The binder covers a largely helical, highly charged surface of a DUF6471 domain-containing protein from Alphaproteobacteria, running from the N-terminal tail along the first helix to a neighbouring helix rich in arginine. It is an antibody Fv with a heavy chain (HC) and a light chain (LC), each numbered sequentially. All structures and binding effects described here come from prediction rather than measurement.

Target sequence: MPERTDWEEKAKGILRSEMARHSVTYAQLVEKLAKKGIEDNERNLRNKVSRGKFTAGFLLQCLSALGCTSLQLE

Starting design: VH: EVQLVESGGGLVQPGGSLRLSCAASGFTIKKYDMVWVRQAPGKGLEWVAFIFGGSSKTYYADTMKGRFTISRDNSKNTLYLQMNSLRAEDTAVYYCTRKARDDDYLLVWGQGTLVTVSS VL: DIQMTQSPSSLSASVGDRVTITCSASSSIVDLYWYQQKPGKSPKPWIYRTSSLLSGVPSRFSGSGSGTDFTLTISSLQPEDFATYYCQHMDYATITFGQGTKVEIK

In silico complex, binder last:
Amino acid sequence: MPERTDWEEKAKGILRSEMARHSVTYAQLVEKLAKKGIEDNERNLRNKVSRGKFTAGFLLQCLSALGCTSLQLE
Amino acid sequence: EVQLVESGGGLVQPGGSLRLSCAASGFTIKKYDMVWVRQAPGKGLEWVAFIFGGSSKTYYADTMKGRFTISRDNSKNTLYLQMNSLRAEDTAVYYCTRKARDDDYLLVWGQGTLVTVSS
Amino acid sequence: DIQMTQSPSSLSASVGDRVTITCSASSSIVDLYWYQQKPGKSPKPWIYRTSSLLSGVPSRFSGSGSGTDFTLTISSLQPEDFATYYCQHMDYATITFGQGTKVEIK
Repeated sequence: MPERTDWEEKAKGILRSEMARHSVTYAQLVEKLAKKGIEDNERNLRNKVSRGKFTAGFLLQCLSALGCTSLQLE
Repeated sequence: EVQLVESGGGLVQPGGSLRLSCAASGFTIKKYDMVWVRQAPGKGLEWVAFIFGGSSKTYYADTMKGRFTISRDNSKNTLYLQMNSLRAEDTAVYYCTRKARDDDYLLVWGQGTLVTVSS
Repeated sequence: DIQMTQSPSSLSASVGDRVTITCSASSSIVDLYWYQQKPGKSPKPWIYRTSSLLSGVPSRFSGSGSGTDFTLTISSLQPEDFATYYCQHMDYATITFGQGTKVEIK
């Protein structure tokens, strides 16, 4: 069976959609995460989000940094 | 060397059917998301269908829903587009493409196959 | 669904000119992608992740933008740059192209 599923693409899409909704670029997200004590850089952040294999904890850190209070899964 | 080669295009009457094939070489088709894109003569690019490598779930542009089916045969390393209920506006060059593995663009393109729907 | 509108639809320019093509999204997006297509050929990916050049793309090309407005710029147009350029966005499995911008020699 192929290794990658559409669930990683869904996870990527959720985070990318919330970034777009809040008008936040990857560079800005790096800054927002840094204010919460979470170190990253734009290149690493882009790659991590694009793979869609990030942890639920990481997703929550990003959503919190964006100020997200709810998610629409569909 | 990674390559996609489309075949099966030709002239078909409105209401007819045609199956396009896309032979993949240099990579294992089941490990990648694959996409059909078309281009009507003198017009722009239009997405047709998407198949996920992992789940094999399929998605279609609204105008193709119910008429077109994307599928693949992993043993033959080949992607297919079954086109039914063809209309004149389906006349186009059809491209087989492979999506970049971890990015949102179409990295590998075939040379395309022409489908002409005309009485 | 997000629509991509390119401007201009076509342009004529001289070798050496600075050329700017815009792509506007109907709502905010994070990244945008560009393709170059020459007559009779398949499209080639050209710029990925808004501003990164694909391998082999000359450095006179650049991409920028955020939110709804994105640009592709050619700093000094060369004869081999006459082509049609398409912007593209992907949301999950849905792929949207702009209508294209044809760049012609004056």

At the start, HC F52 and LC Y92 lie against target D6 and E9, and LC V30 rests on a patch around target M19 and A20. Salt bridges join HC D33 to target R4, HC K57 to target D6, HC D104 to target K12 and R16, and LC D31 to target R46.

The first round makes HC K99E in CDR-H3, where the lysine sits near the like charges of target R4 and K12. The K99E variant is predicted to be a far weaker binder than the starting design and is dropped. No reliable pose emerges. An acid might seem suited to those basic neighbours, but target E9 is also close and may repel it.

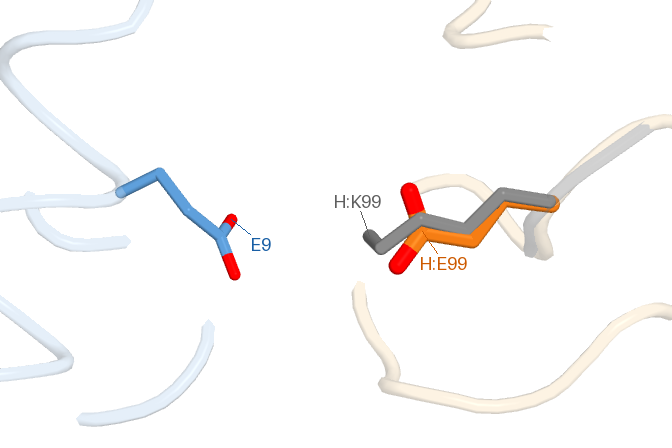
HC K99E, laid onto the earlier pose near target E9, with the old side chain gray, the new one orange and target residues blue. Only one of the repeated predictions is pictured each time, with dashes for its possible hydrogen bonds; a bond that most other predictions lack is treated as absent in the text.

Round 2 makes LC R49H in CDR-L2, replacing an arginine that lies against target R46 and hydrogen-bonds to N47. The computed call is no difference, so the starting design stays. Histidine keeps the R46 contact without the hydrogen bond, suggesting that this bond adds little here.

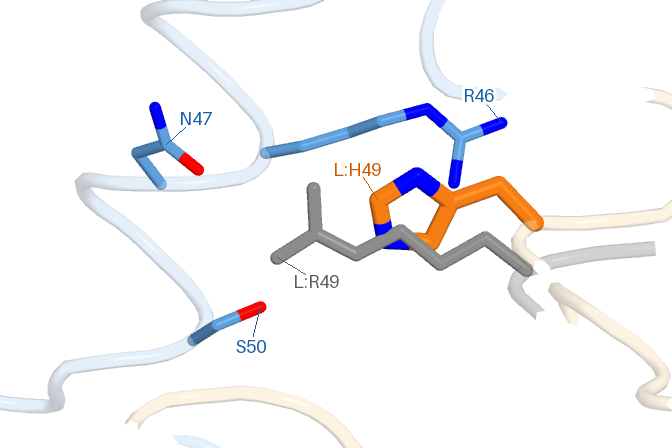
LC R49H with target R46, N47 and S50.

Round 3 combines HC Y59H with LC V30P. The tyrosine has no lasting contact with the target, while the CDR-L1 valine touches target R16, M19, A20 and Y26. Following these mutations, the binder is expected to bind far less tightly, and both are discarded. No dependable pose is found. Proline may distort a loop that makes close contact, though its effect cannot be separated from that of the histidine.

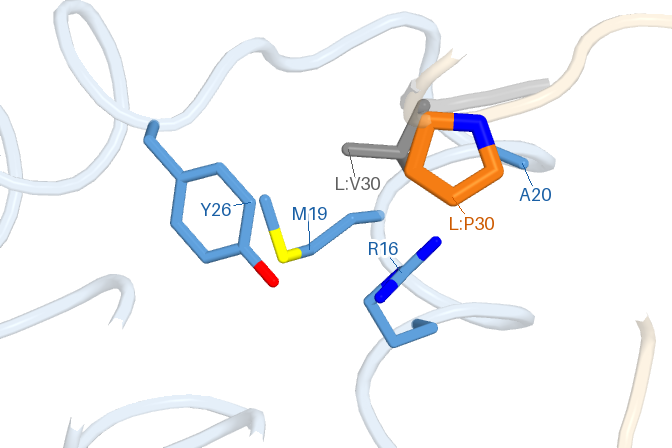
LC V30P, laid onto the earlier pose, with target R16, M19, A20 and Y26.

Round 4 makes HC K99R, again replacing the lysine near target R4 and K12. This variant is a stronger predicted binder and becomes the best design so far. Arginine remains near both positive residues but forms a salt bridge with target E9, and HC D102 gains one with target R4. Together with K99E, this suggests that pairing with E9 matters more at this position than avoiding the basic neighbours.

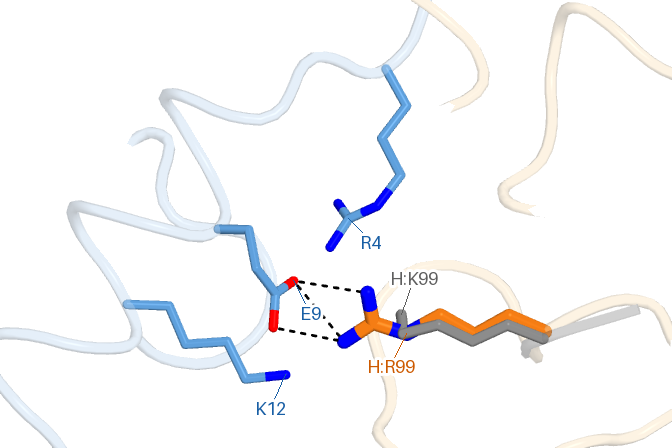
HC K99R with target R4, E9 and K12.

Round 5 makes HC F52Y in CDR-H2, where the phenylalanine lies across target D6 and E9. The predicted call is far worse, and phenylalanine stays. Tyrosine touches the same residues and LC Y92 reaches target G13, but HC S55 loses its hydrogen bond to target D6. The added hydroxyl may crowd a snug site, although the contacts hardly explain so large a drop.

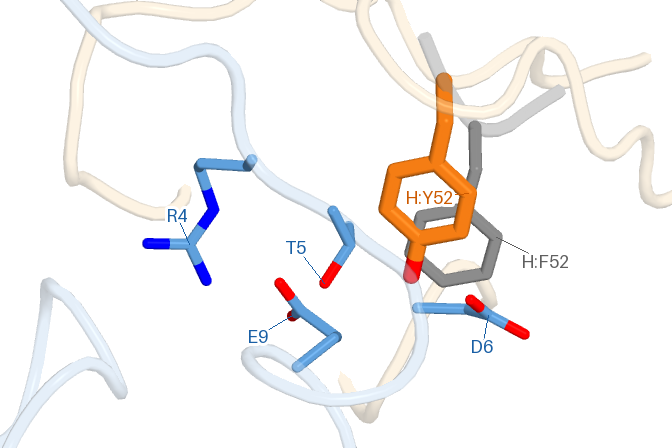
HC F52Y with target R4, T5, D6 and E9.

Round 6 pairs HC G53A with LC D31E. The glycine grazes target R4, and the aspartate forms a salt bridge with target R46. With these mutations the binder is modelled to bind more tightly, and both are carried forward. Alanine brushes target E3 and R4, while glutamate keeps the bridge and also lies against target R16, Y26 and R46. The longer acid plausibly fills this space better, but neither mutation is tested alone.

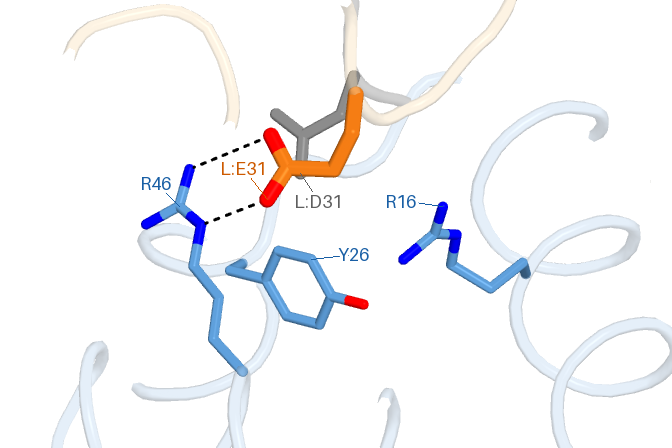
LC D31E with target R16, Y26 and R46.

Round 7 makes HC K31N/A100H. The CDR-H1 lysine only skims target E3, and the CDR-H3 alanine makes no consistent contact. The K31N/A100H variant is predicted to be a weaker binder than the best design so far and is set aside. Asparagine makes a backbone-to-backbone hydrogen bond with target E3, HC D102 gains a backbone hydrogen bond with target S50, and histidine stays off the target. These contacts do not account for the loss.

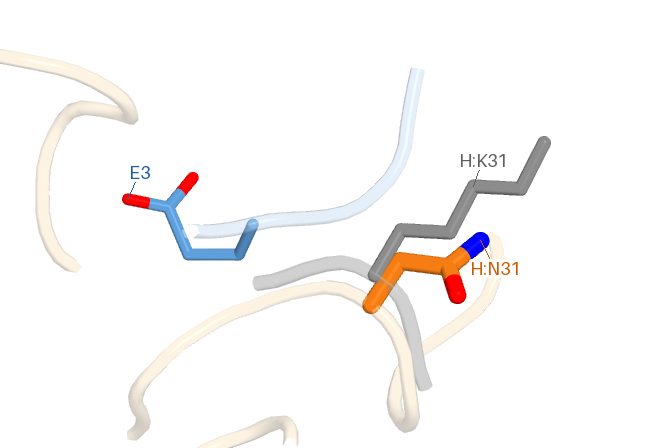
HC K31N with target E3.

Round 8 combines HC K30I with LC T50I. The lysine rests against target E3, and the threonine has no regular contact. The computed call is better, and the pair is kept. HC I30 leaves E3, while LC I50 lightly touches target R46. Backbone hydrogen bonds appear between HC D102 and target S50 and between LC R49 and target R46, whereas LC S28, V30 and E31 each give up a contact. A small resettling toward the R46 helix may underlie the gain, which cannot be assigned to either isoleucine.

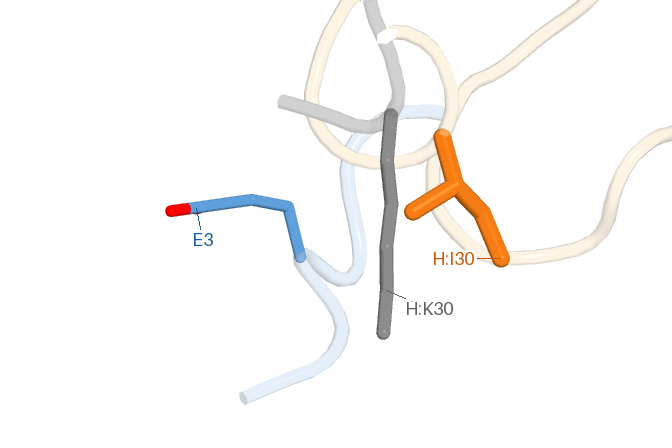
HC K30I with target E3.

Round 9 makes HC K31N alone, with the lysine still only skimming target E3. The binder is then expected to bind about as tightly as the best design so far, which is retained. Asparagine brushes target M1, P2 and E3. This tolerance points to A100H as the liability in round 7, although the background has since changed.

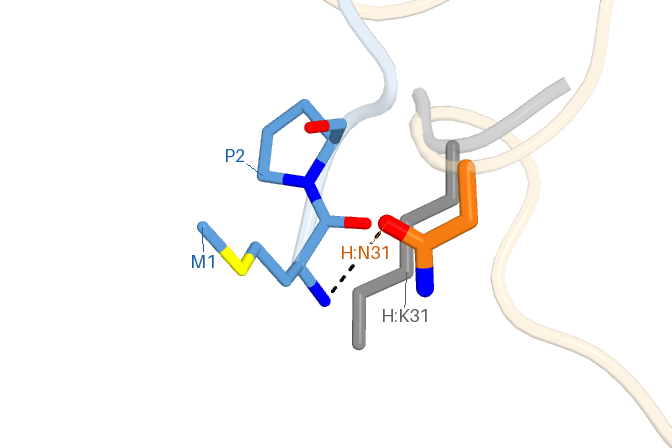
HC K31N with target M1 and P2.

Round 10 pairs HC S55T with LC V30Q. The serine hydrogen-bonds to target D6, and the valine sits against target R16, M19 and A20. This variant is a far weaker binder in the prediction and is rejected. The pose shifts: threonine loses D6, glutamine meets target E42 instead, and LC S28, E31 and R49 lose contact with target A20, Y26 and R46, respectively. As in round 3, the result fits a need for a compact nonpolar residue that leaves the loop undistorted, but a second mutation again clouds the inference.

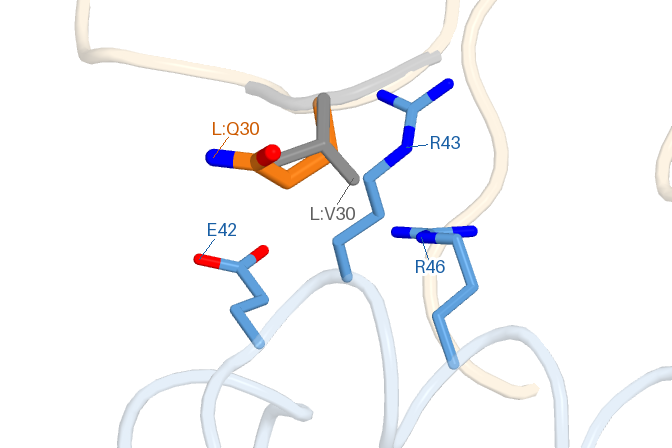
LC V30Q, with the old binder laid onto the new pose, near target E42, R43 and R46.

Round 11 makes HC K57S in CDR-H2, removing a lysine that lies against target D6 and forms a salt bridge with it. The predicted call is no difference, and lysine stays. Serine hydrogen-bonds to D6, so a neutral polar partner appears to suffice.

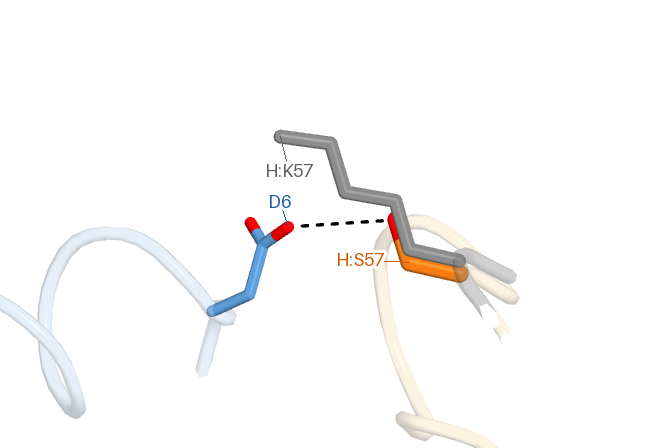
HC K57S with target D6.

Round 12 makes HC D33L/R101S. By now the aspartate only grazes target T5, and the arginine has no persistent contact. Following these mutations, the binder is predicted to bind more tightly, making this the best design so far. Backbone hydrogen bonds link leucine to target E3 and serine to target R4. HC K31 bonds backbone to backbone with target E3, HC A53 meets target P2, and HC R99 adds a salt bridge to target E3, while HC D102 releases target S50 and R51. Removing two unpaired charges may let the target's tail settle against the heavy chain, though their separate contributions are unknown.

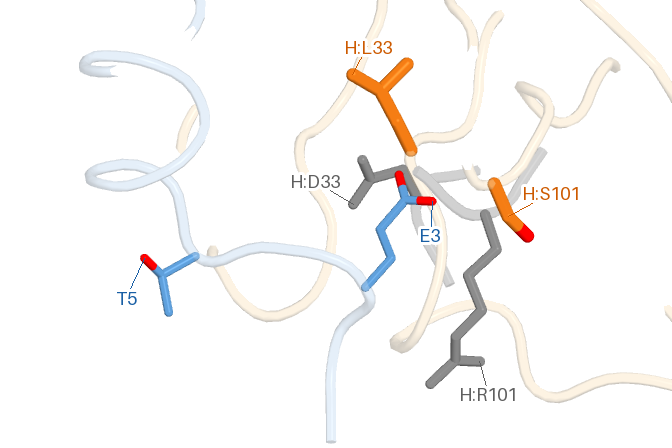
HC R101S and D33L with target E3 and T5.

Round 13 combines HC L33H with LC Y92D. The leucine has its backbone hydrogen bond with target E3, and the CDR-L3 tyrosine covers target E9 and K10. The variant is computed to be a far weaker binder and is not kept. Histidine hydrogen-bonds to target E9, aspartate only brushes target E9 and G13, and HC K31 and A53 let go of the tail. Losing the ring, placing an acid beside E9 and loosening the tail could all contribute.

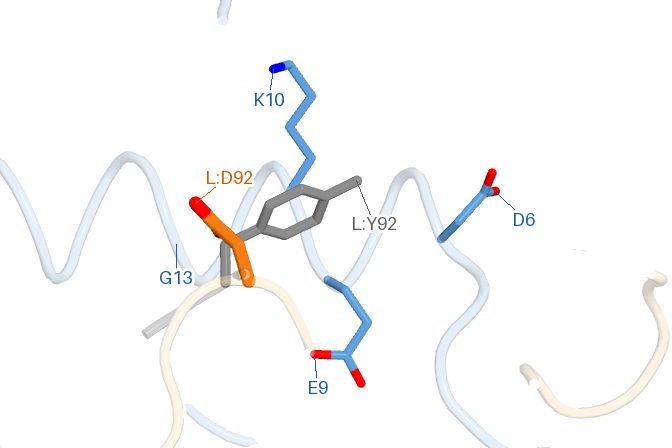
LC Y92D with target D6, E9, K10 and G13.

Round 14 makes HC D104S in CDR-H3, where the aspartate bridges target K12 and R16. The modelled call is far worse, and aspartate stays. Serine manages only a hydrogen bond to K12, and HC L33 loses its bond with target E3. New backbone hydrogen bonds elsewhere do not compensate, suggesting that this basic pair needs a negative charge.

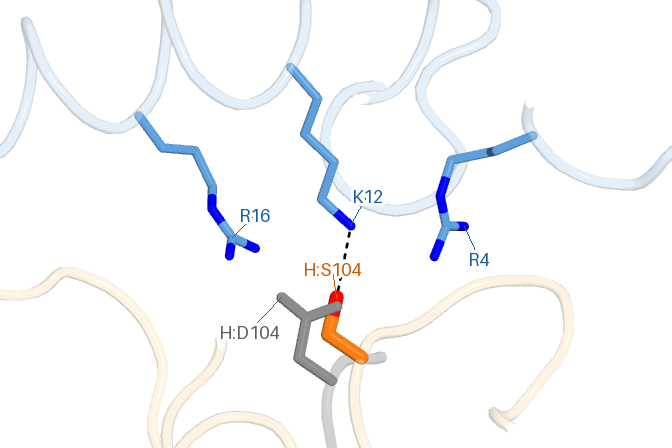
HC D104S with target R4, K12 and R16.

Round 15 makes HC K57N/D104Y, replacing the salt-bridge partners of target D6 and of target K12 and R16, respectively. The binder is then expected to bind far less tightly, and neither mutation is kept. Asparagine hydrogen-bonds to D6, tyrosine lies against K12 and R16 without balancing their charge, and HC K31, L33 and A53 lose their tail contacts. Given rounds 11 and 14, D104Y is the likelier cause.

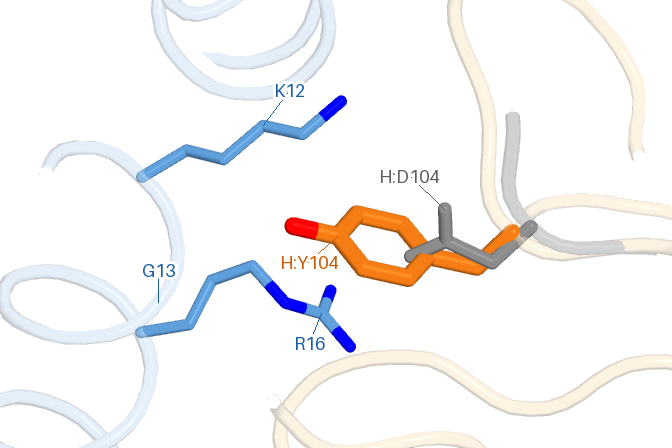
HC D104Y with target K12, G13 and R16.

Round 16 pairs HC K31S with LC R49Q. The lysine bonds through its backbone to target E3, and the arginine lies against the like-charged target R46 while hydrogen-bonding to N47. This variant is a weaker predicted binder than the best design so far and is dropped. Serine keeps the backbone bond and glutamine keeps the R46 contact, but the N47 bond and the contact of HC A53 with target P2 disappear. Since R49H gives up the N47 bond at no evident cost, the looser tail may matter more, but the cause is unresolved.

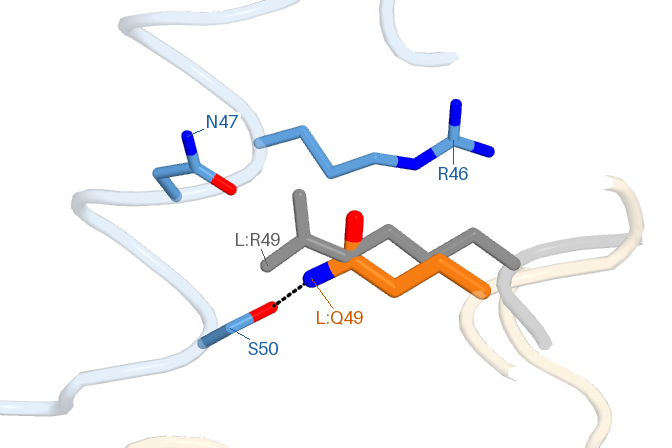
LC R49Q with target R46, N47 and S50.

The best design overall is that of round 12, carrying HC K30I/D33L/G53A/K99R/R101S and LC D31E/T50I. It is predicted to bind far better than the starting design, with a confidently modelled interface.

Final design: VH: EVQLVESGGGLVQPGGSLRLSCAASGFTIIKYLMVWVRQAPGKGLEWVAFIFAGSSKTYYADTMKGRFTISRDNSKNTLYLQMNSLRAEDTAVYYCTRRASDDDYLLVWGQGTLVTVSS VL: DIQMTQSPSSLSASVGDRVTITCSASSSIVELYWYQQKPGKSPKPWIYRISSLLSGVPSRFSGSGSGTDFTLTISSLQPEDFATYYCQHMDYATITFGQGTKVEIK

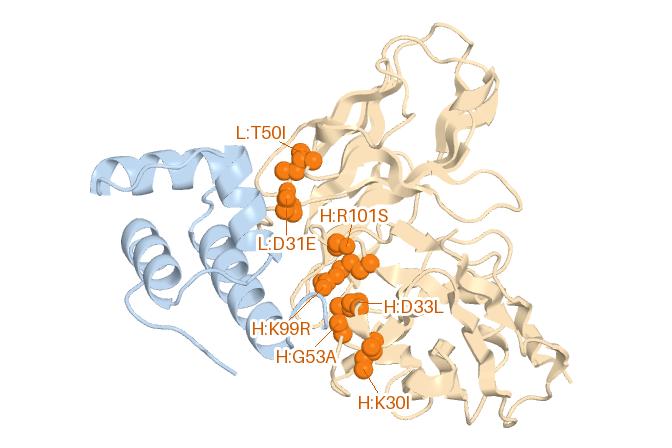
The final complex, with the target pale blue, the binder pale orange and side chains that differ from the start shown as orange spheres.

For this target, the predictions most clearly favor an acid at HC 104 facing target K12 and R16, arginine at HC 99 reaching target E9, and phenylalanine at HC 52 over target D6 and E9. On evidence from paired mutations, they also favor valine at LC 30 against target M19 and A20, an aromatic ring at LC 92 over target E9 and K10, glutamate at LC 31 beside target R46, and leucine and serine at HC 33 and 101, where backbone hydrogen bonds hold the target's tail. HC 57 accepts a small hydrogen-bond donor, HC 31 accepts asparagine, and LC 49 accepts histidine. The changes to avoid are an acid at HC 99, a neutral residue at HC 104 and tyrosine at HC 52, and probably also proline or glutamine at LC 30, an acid at LC 92 and histidine at HC 100.